# Side-chain replacements in a minibinder against a thioredoxin domain

## The covered surface

The binder covered a patch of loops and short helical stretches on a thioredoxin domain-containing protein from Cytophagales. This surface combined exposed aromatic rings, acidic side chains and accessible backbone. All structures and binding effects described here came from computational prediction, not from experiment.

Target sequence: MEKTQRKEKNIVAKLKAPTVLEVKWSVLEKLLNSNTDTTYIVNFWATWCGPCVKELPCFEELNRNYASQKVRIVLVSMDFVDDMEDRVVPMVERMKLKNTVWLLNEPDANSWIERVDANWSGALPATLIINTKQQKRVFYEKSLDYETLNRKLSYFVDE

Starting binder, 87 residues: MLEIDGIKIKKDKKRISIQLGDIIAIARTFKTDDGKLYAKIIVHKIDDSPGFAGVKSIEVENEEEAIEVALEEAKKFKEKLDEKEKQ

Computed backbone of the complex, before any changes:
């Protein structure tokens, strides 16, 4: 009986995707070097960044409108990792975010920020749009609205 | 919590929090593989102003220095904000 209950619990845990996935730089690095024909939108945000949070609905709308296309949106939280359960997860749930959410657990910010874009100061919000197979990328160190995002994405997806 | 000349400094759970008016600096220390100690510092304004957030890491000798560098980053951030408002 206990053995059966453990198996059922493990199956449910395997099927239940985490609201926020803690990742290291190497996971993001693989995305940036993927050589796939997928257009990734990587948005860097944090719960303590008011302008970042205000723009998150734009990425949710974009996700809905590009659902049938090779577009993937990844929201990368810059919150401290021990704030994940008390700040990041509750905000993701409260805002009903459907996009992939990563929390980047890389304490040494100096080791990776410039690898995203050489001119990035580390300021938030920041958004990278990249398609490595097409060799297209653009980086914004500023707030964006839906119209700007949508216009830029249409250029990437060759429609 | 320590408060001096309108600057509030609080340490809680290895987190250093400094408030300078409407500027907040939060720092945590970590060690790299070679044993050096760093402070990861987040500095932001509490209002909704775009582009007023930053993340950096600064090498420190101890937690007391982490407080000092976090305060300095908060002051630098305030100077940048004051200069933008004049433009």
């Amino acid at each position: 009986m206990e053995k059966t209950q453990r198996k059922e619990k493990n199956i449910v845990a395997k099927l239940k995707a985490p609201t926020v996935l803690e990742v290291k730089w190497s996971v993001l690095e693989k995305l940036l070097n993927s050589n796939t024909d997928t257009t990734y939108i990587v948005n860097f945000w944090a719960t303590w960044c008011g302008p970042c949070v205000k723009e998150l609905p734009c990425f949710e709308e974009l996700n809905r409108n590009y659902a049938s296309q090779k577009v993937r949106i990844v929201l990368v939280s810059m919150d401290f990792v021990d704030d994940m359960e008390d700040r990041v997860v509750p905000m993701v749930e409260r805002m009903k975010l459907k996009n992939t959410v990563w929390l980047l657990n890389e304490p040494d910010a100096n080791s990776w920020i410039e690898r995203v874009d050489a001119n990035w100061s580390g300021a938030l919000p920041a958004t990278l749009i990249i398609n490595t197979k097409q060799q297209k990328r653009v980086f914004y160190e500023k707030s964006l609205d839906y119209e700007t995002l949508n216009r830029k994405l249409s250029y990437f997806v060759d429609e | 919590m320590l408060e001096i000349d309108g600057i509030k400094i609080k340490k809680d759970k290895k987190r250093i929090s400094i408030q300078l008016g409407d500027i907040i600096a939060i720092a945590r220390t970590f060690k790299t593989d070679d044993g050096k100690l760093y402070a990861k510092i987040i500095v932001h304004k509490i209002d909704d102003s775009p582009g007023f957030a930053g993340v950096k890491s600064i090498e420190v000798e101890n937690e007391e220095e982490a407080i000092e560098v976090a305060l300095e980053e908060a002051k630098k951030f305030k100077e940048k904000l004051d200069e933008k408002e004049k433009q």

The binder's sheet lay across target W48, F80 and P107, with binder R15 and R28 facing the acidic patch at target D82 and D83. Binder A53 and V55 formed backbone hydrogen bonds with target L124 and G122, respectively. Each trial was made from, and compared with, the best design so far, called the parent.

## The binder loop and neighboring strands

In trial 1, binder S49→D weakened predicted binding. Serine had only grazed target P51, and the variant could not be placed reliably, so its contacts offered no explanation.

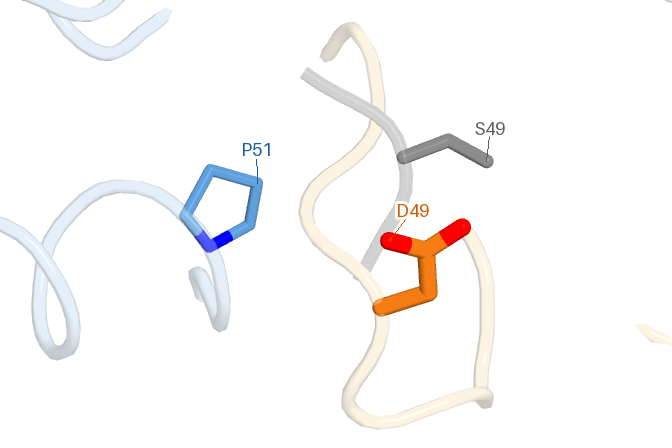
Binder S49→D laid onto the parent's pose near target P51, with the old side chain gray, the new one orange and target residues blue. Only one of the repeated predictions is pictured each time, with dashes for its possible hydrogen bonds; only those that persist from model to model count as bonds in the text.

Trial 2, binder G54→K, left computed binding about level, and the parent stayed. Glycine had brushed target G122 and A123, whereas lysine rested against target S121 without evident benefit.

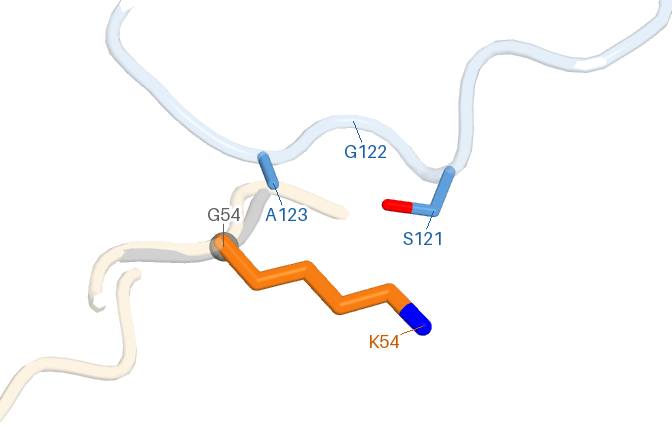
Binder G54→K beside target S121, G122 and A123.

The predicted effect of binder T32→Y in trial 3 was negative. Threonine had made marginal contact with target D108, and no dependable arrangement emerged for the variant. A bulky ring may have been hard to accommodate there.

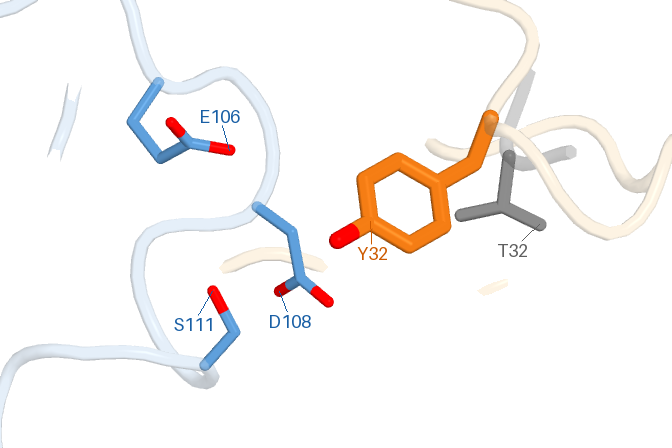
Binder T32→Y near target E106, D108 and S111.

## The acidic patch

With binder R15→K in trial 4, predicted binding was essentially unchanged, and arginine was retained. It had formed salt bridges with target D82 and D83. Lysine kept the D83 bridge, while binder D48 gained contact with target G50. Either positive side chain apparently served.

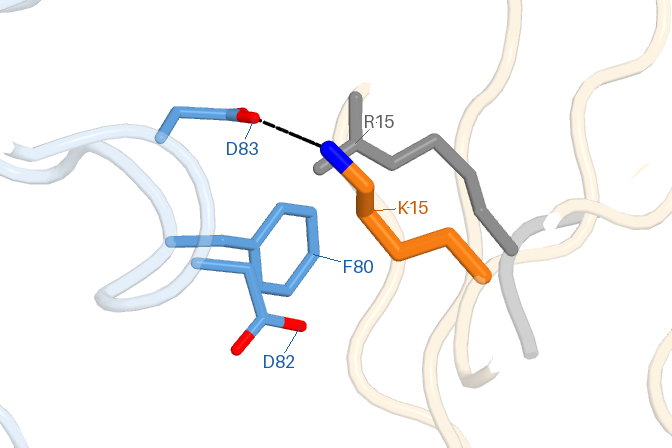
Binder R15→K with target F80, D82 and D83.

Trial 5, binder R28→F, was expected to give a weaker binder. Arginine had lain against target F80 and paired with target D82. Phenylalanine cannot form that salt bridge, but the variant's placement was too uncertain to establish a cause.

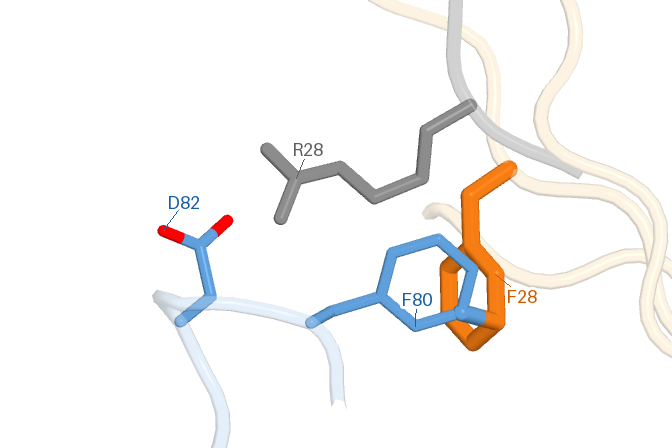
Binder R28→F beside target F80 and D82.

## The backbone around target L124

Trial 6 combined binder G51→L and K56→R, and computed binding went down. The glycine had skimmed target L124 and P125, and the lysine target A109 and N110. The variant had no reliable binding geometry, and neither replacement could be blamed individually.

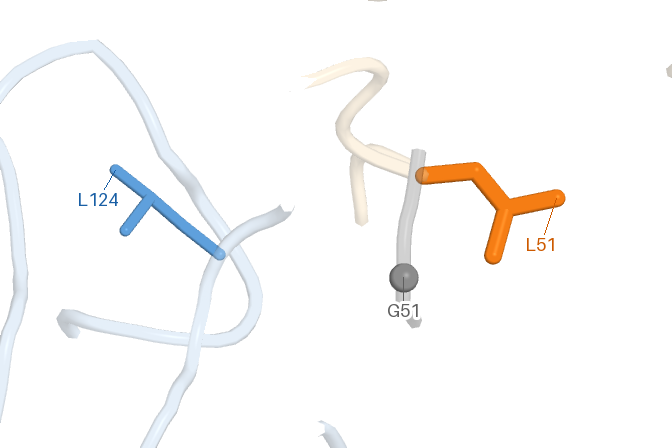
Binder G51→L laid onto the parent's pose near target L124.

Predicted binding was weaker after binder A53→V in trial 7. Alanine had sat against target W48 while its backbone bonded to target L124. A branched side chain might crowd this close approach, although the new complex was too uncertain to show it.

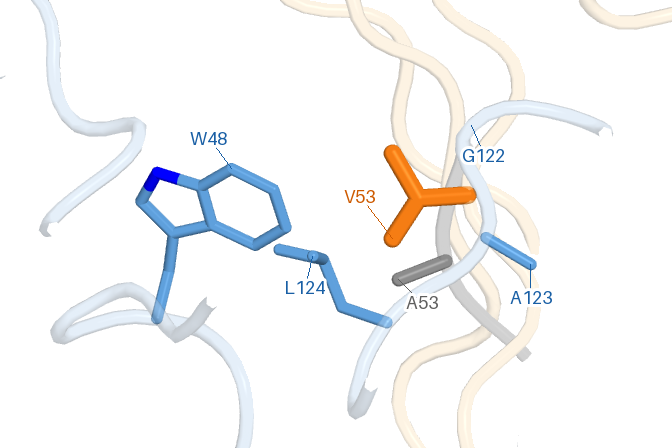
Binder A53→V among target W48, G122, A123 and L124.

## The charged rim

In trial 8, binder Y38→I had a positive predicted effect and entered the parent. Tyrosine had made no consistent target contact, whereas isoleucine lay against target D108, which binder F30 released. Binder K40 gained a hydrogen bond to the target M78 backbone, and binder A53 and S57 gained contact with target C49 and A109, respectively. The smaller side chain may have let the sheet settle more closely.

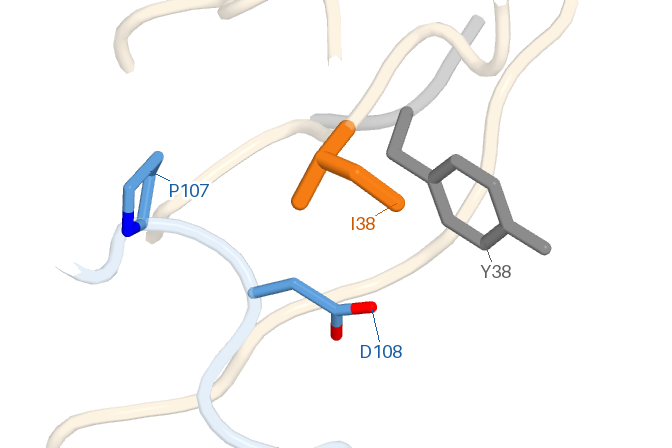
Binder Y38→I beside target P107 and D108.

Computed binding went down with binder D48→Y in trial 9. Aspartate had touched target K54 and hydrogen-bonded to it through the binder backbone. Tyrosine instead met target W48, C49 and G50, which apparently did not compensate for removing an acidic residue beside that lysine.

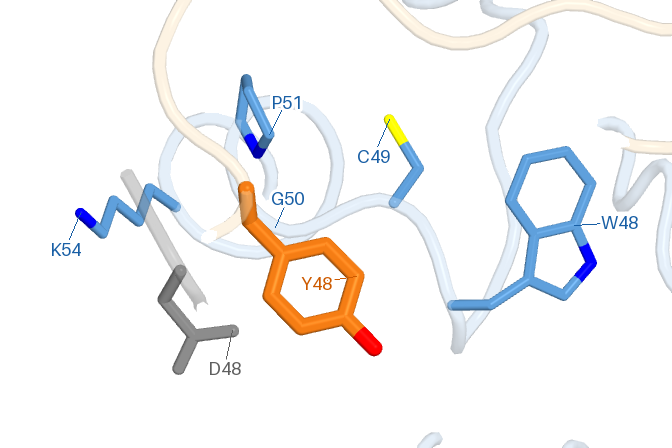
Binder D48→Y with target W48, C49, G50, P51 and K54.

Trial 10, binder R15→Y, made predicted binding far weaker. The salt bridges to target D82 and D83 disappeared, tyrosine found no lasting partner, and binder D48 lost its hydrogen bond to target K54. Since lysine had been tolerated, the missing positive charge was the likely cause.

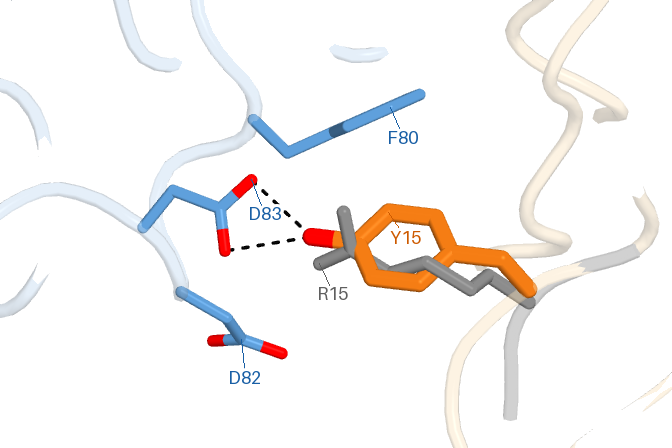
Binder R15→Y near target F80, D82 and D83.

## The target loops at A123 and F80

Trial 11 applied binder G54→K to the current parent; computed binding went up, and the replacement was kept. Lysine lay against target A123, where glycine had only skirted target W48, G122 and A123. In trial 2 it had met target S121 instead. The parents differed only at binder position 38, suggesting that the benefit depended on how I38 seated the sheet.

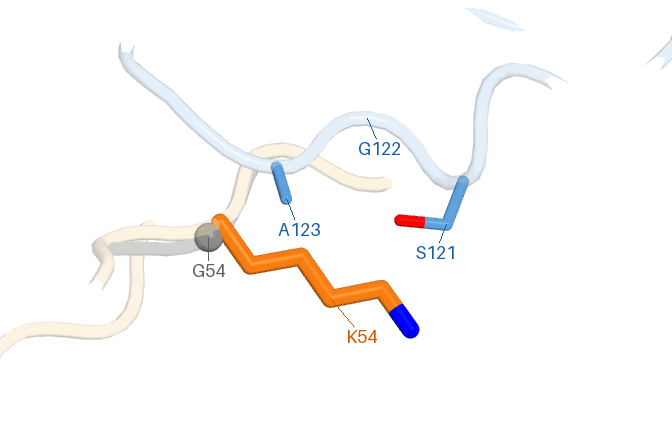
Binder G54→K with target S121, G122 and A123.

Binder R28→E, in trial 12, was expected to give a stronger binder and was carried forward. Glutamate preserved contact with target F80 but exchanged the salt bridge to target D82 for a normally unfavorable meeting of like charges. Binder K14, however, now paired with D82, which may have outweighed the repulsion.

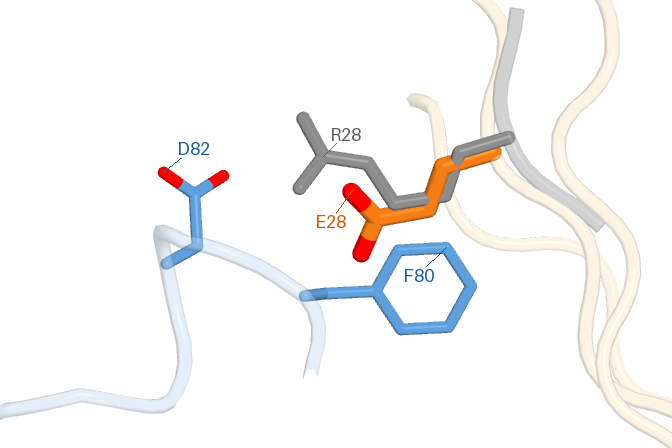
Binder R28→E beside target F80 and D82.

In trial 13, binder K54→W made little difference to predicted binding and was not adopted. In this parent, lysine only brushed target W48 and S121 through A123. Tryptophan rested on A123, and binder D48 gained contact with target G50, but the extra bulk brought no clear advantage.

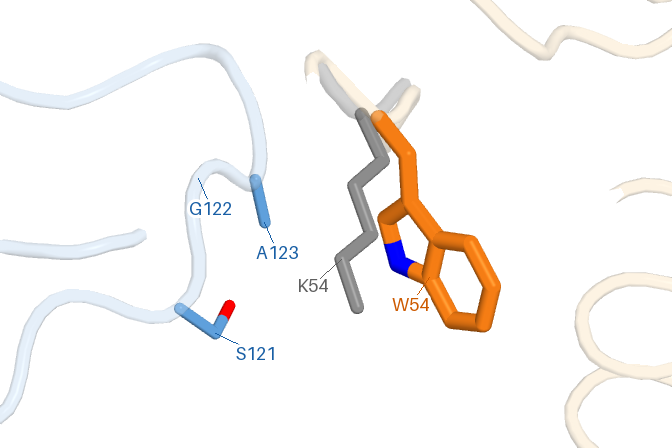
Binder K54→W near target S121, G122 and A123.

For binder K14→A in trial 14, the predicted effect was negative. Alanine lost the salt bridge to target D82 and made no stable contact of its own, supporting the inference that K14 had contributed in trial 12.

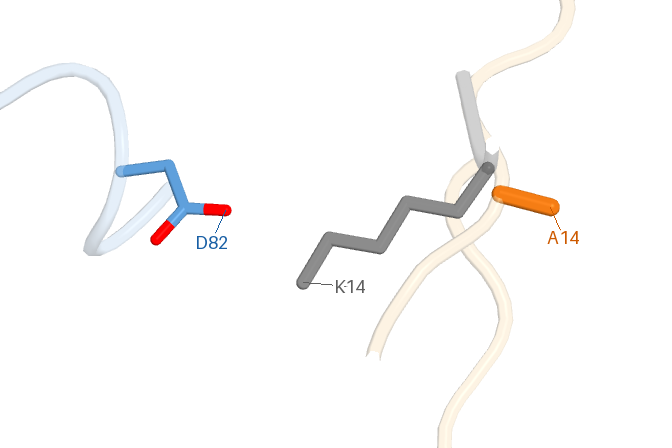
Binder K14→A near target D82.

## The hydrophobic center

Trial 15 paired binder V43→L with V55→I; predicted binding was stronger, and both replacements joined the parent. Position 43 grazed target W48 before and after. Isoleucine 55 kept valine's contacts with target W48 and M78 and its backbone bond to target G122, while adding packing against target W112, I113 and G122. Fuller occupation of this nonpolar pocket was a plausible explanation, but neither replacement was tested alone.

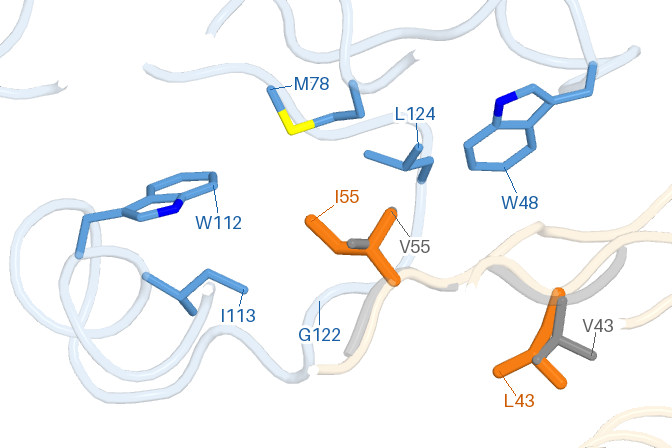
Binder V43→L and V55→I with target W48, M78, W112, I113, G122 and L124.

Computed binding held about steady with binder I26→M in trial 16, so isoleucine remained. Both side chains leaned on target F80, suggesting that either nonpolar shape could cover the ring.

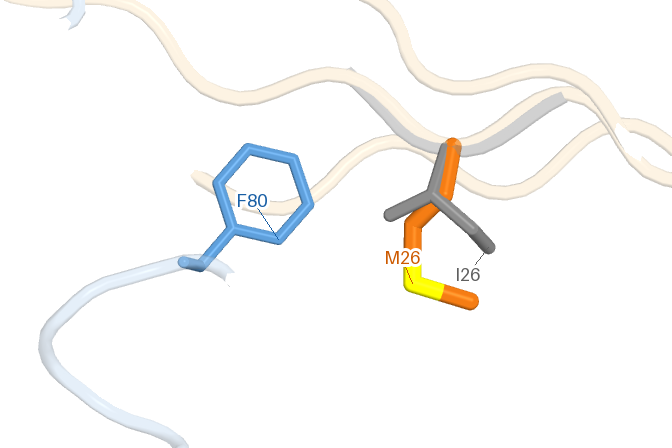
Binder I26→M beside target F80.

In trial 17, binder E28→P had a roughly neutral predicted effect, and the parent stood. Proline maintained contact with target F80 and removed the like charge near target D82. Binder K14 gained a hydrogen bond to the D82 backbone and salt bridges to target D83 and D86. These favorable-looking contacts did not explain the lack of improvement.

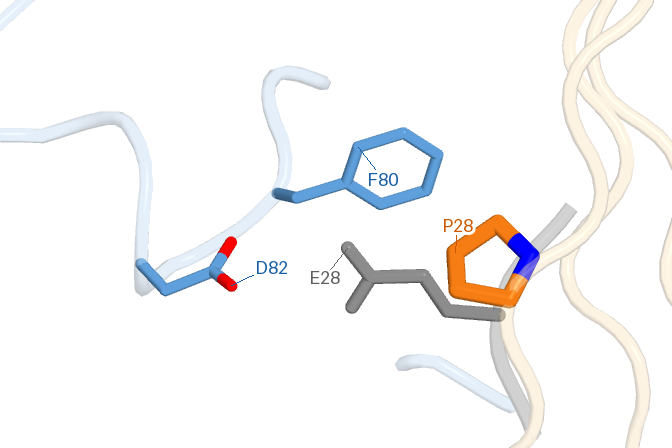
Binder E28→P beside target F80 and D82.

## The whole interface

The best design came from trial 15 and carried binder R28→E, Y38→I, V43→L, G54→K and V55→I. Its predicted binding was far stronger than that of the starting design, and its interface was modelled with confidence.

Final binder sequence: MLEIDGIKIKKDKKRISIQLGDIIAIAETFKTDDGKLIAKIILHKIDDSPGFAKIKSIEVENEEEAIEVALEEAKKFKEKLDEKEKQ

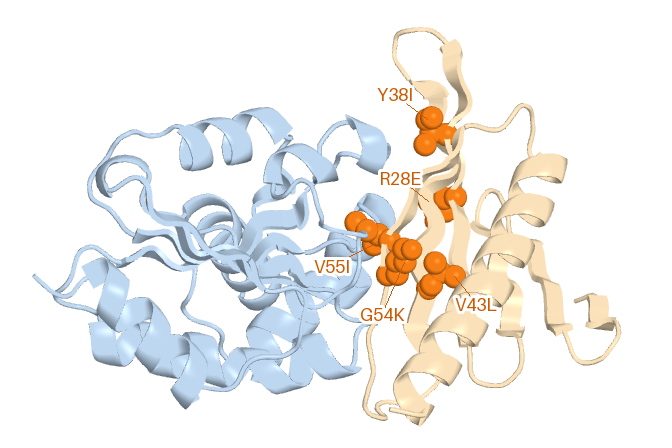
The final complex, with the target pale blue, the binder pale orange and side chains that differ from the start shown as orange spheres.

The predictions favored nonpolar coverage of the target's exposed rings, with binder I26, F30 and I42 on target F80, and binder I55, introduced alongside L43, among target W48, M78, W112 and I113. Isoleucine suited binder position 38 better than tyrosine, and with it in place, lysine was preferred to glycine at position 54, where tryptophan later did about as well. Hydrogen bonds from binder K40, H44, A53, I55 and S57 to the target backbone framed this center.

At the acidic patch, the predictions favored lysine at binder position 14 and arginine or lysine at 15. Binder position 28 needed no positive charge: glutamate and proline both covered target F80 while K14 engaged target D82. They disfavored removing the charges at binder positions 14, 15 and 48, phenylalanine at 28, tyrosine at 32, aspartate at 49, valine in place of the small A53, and the combination of L51 with R56.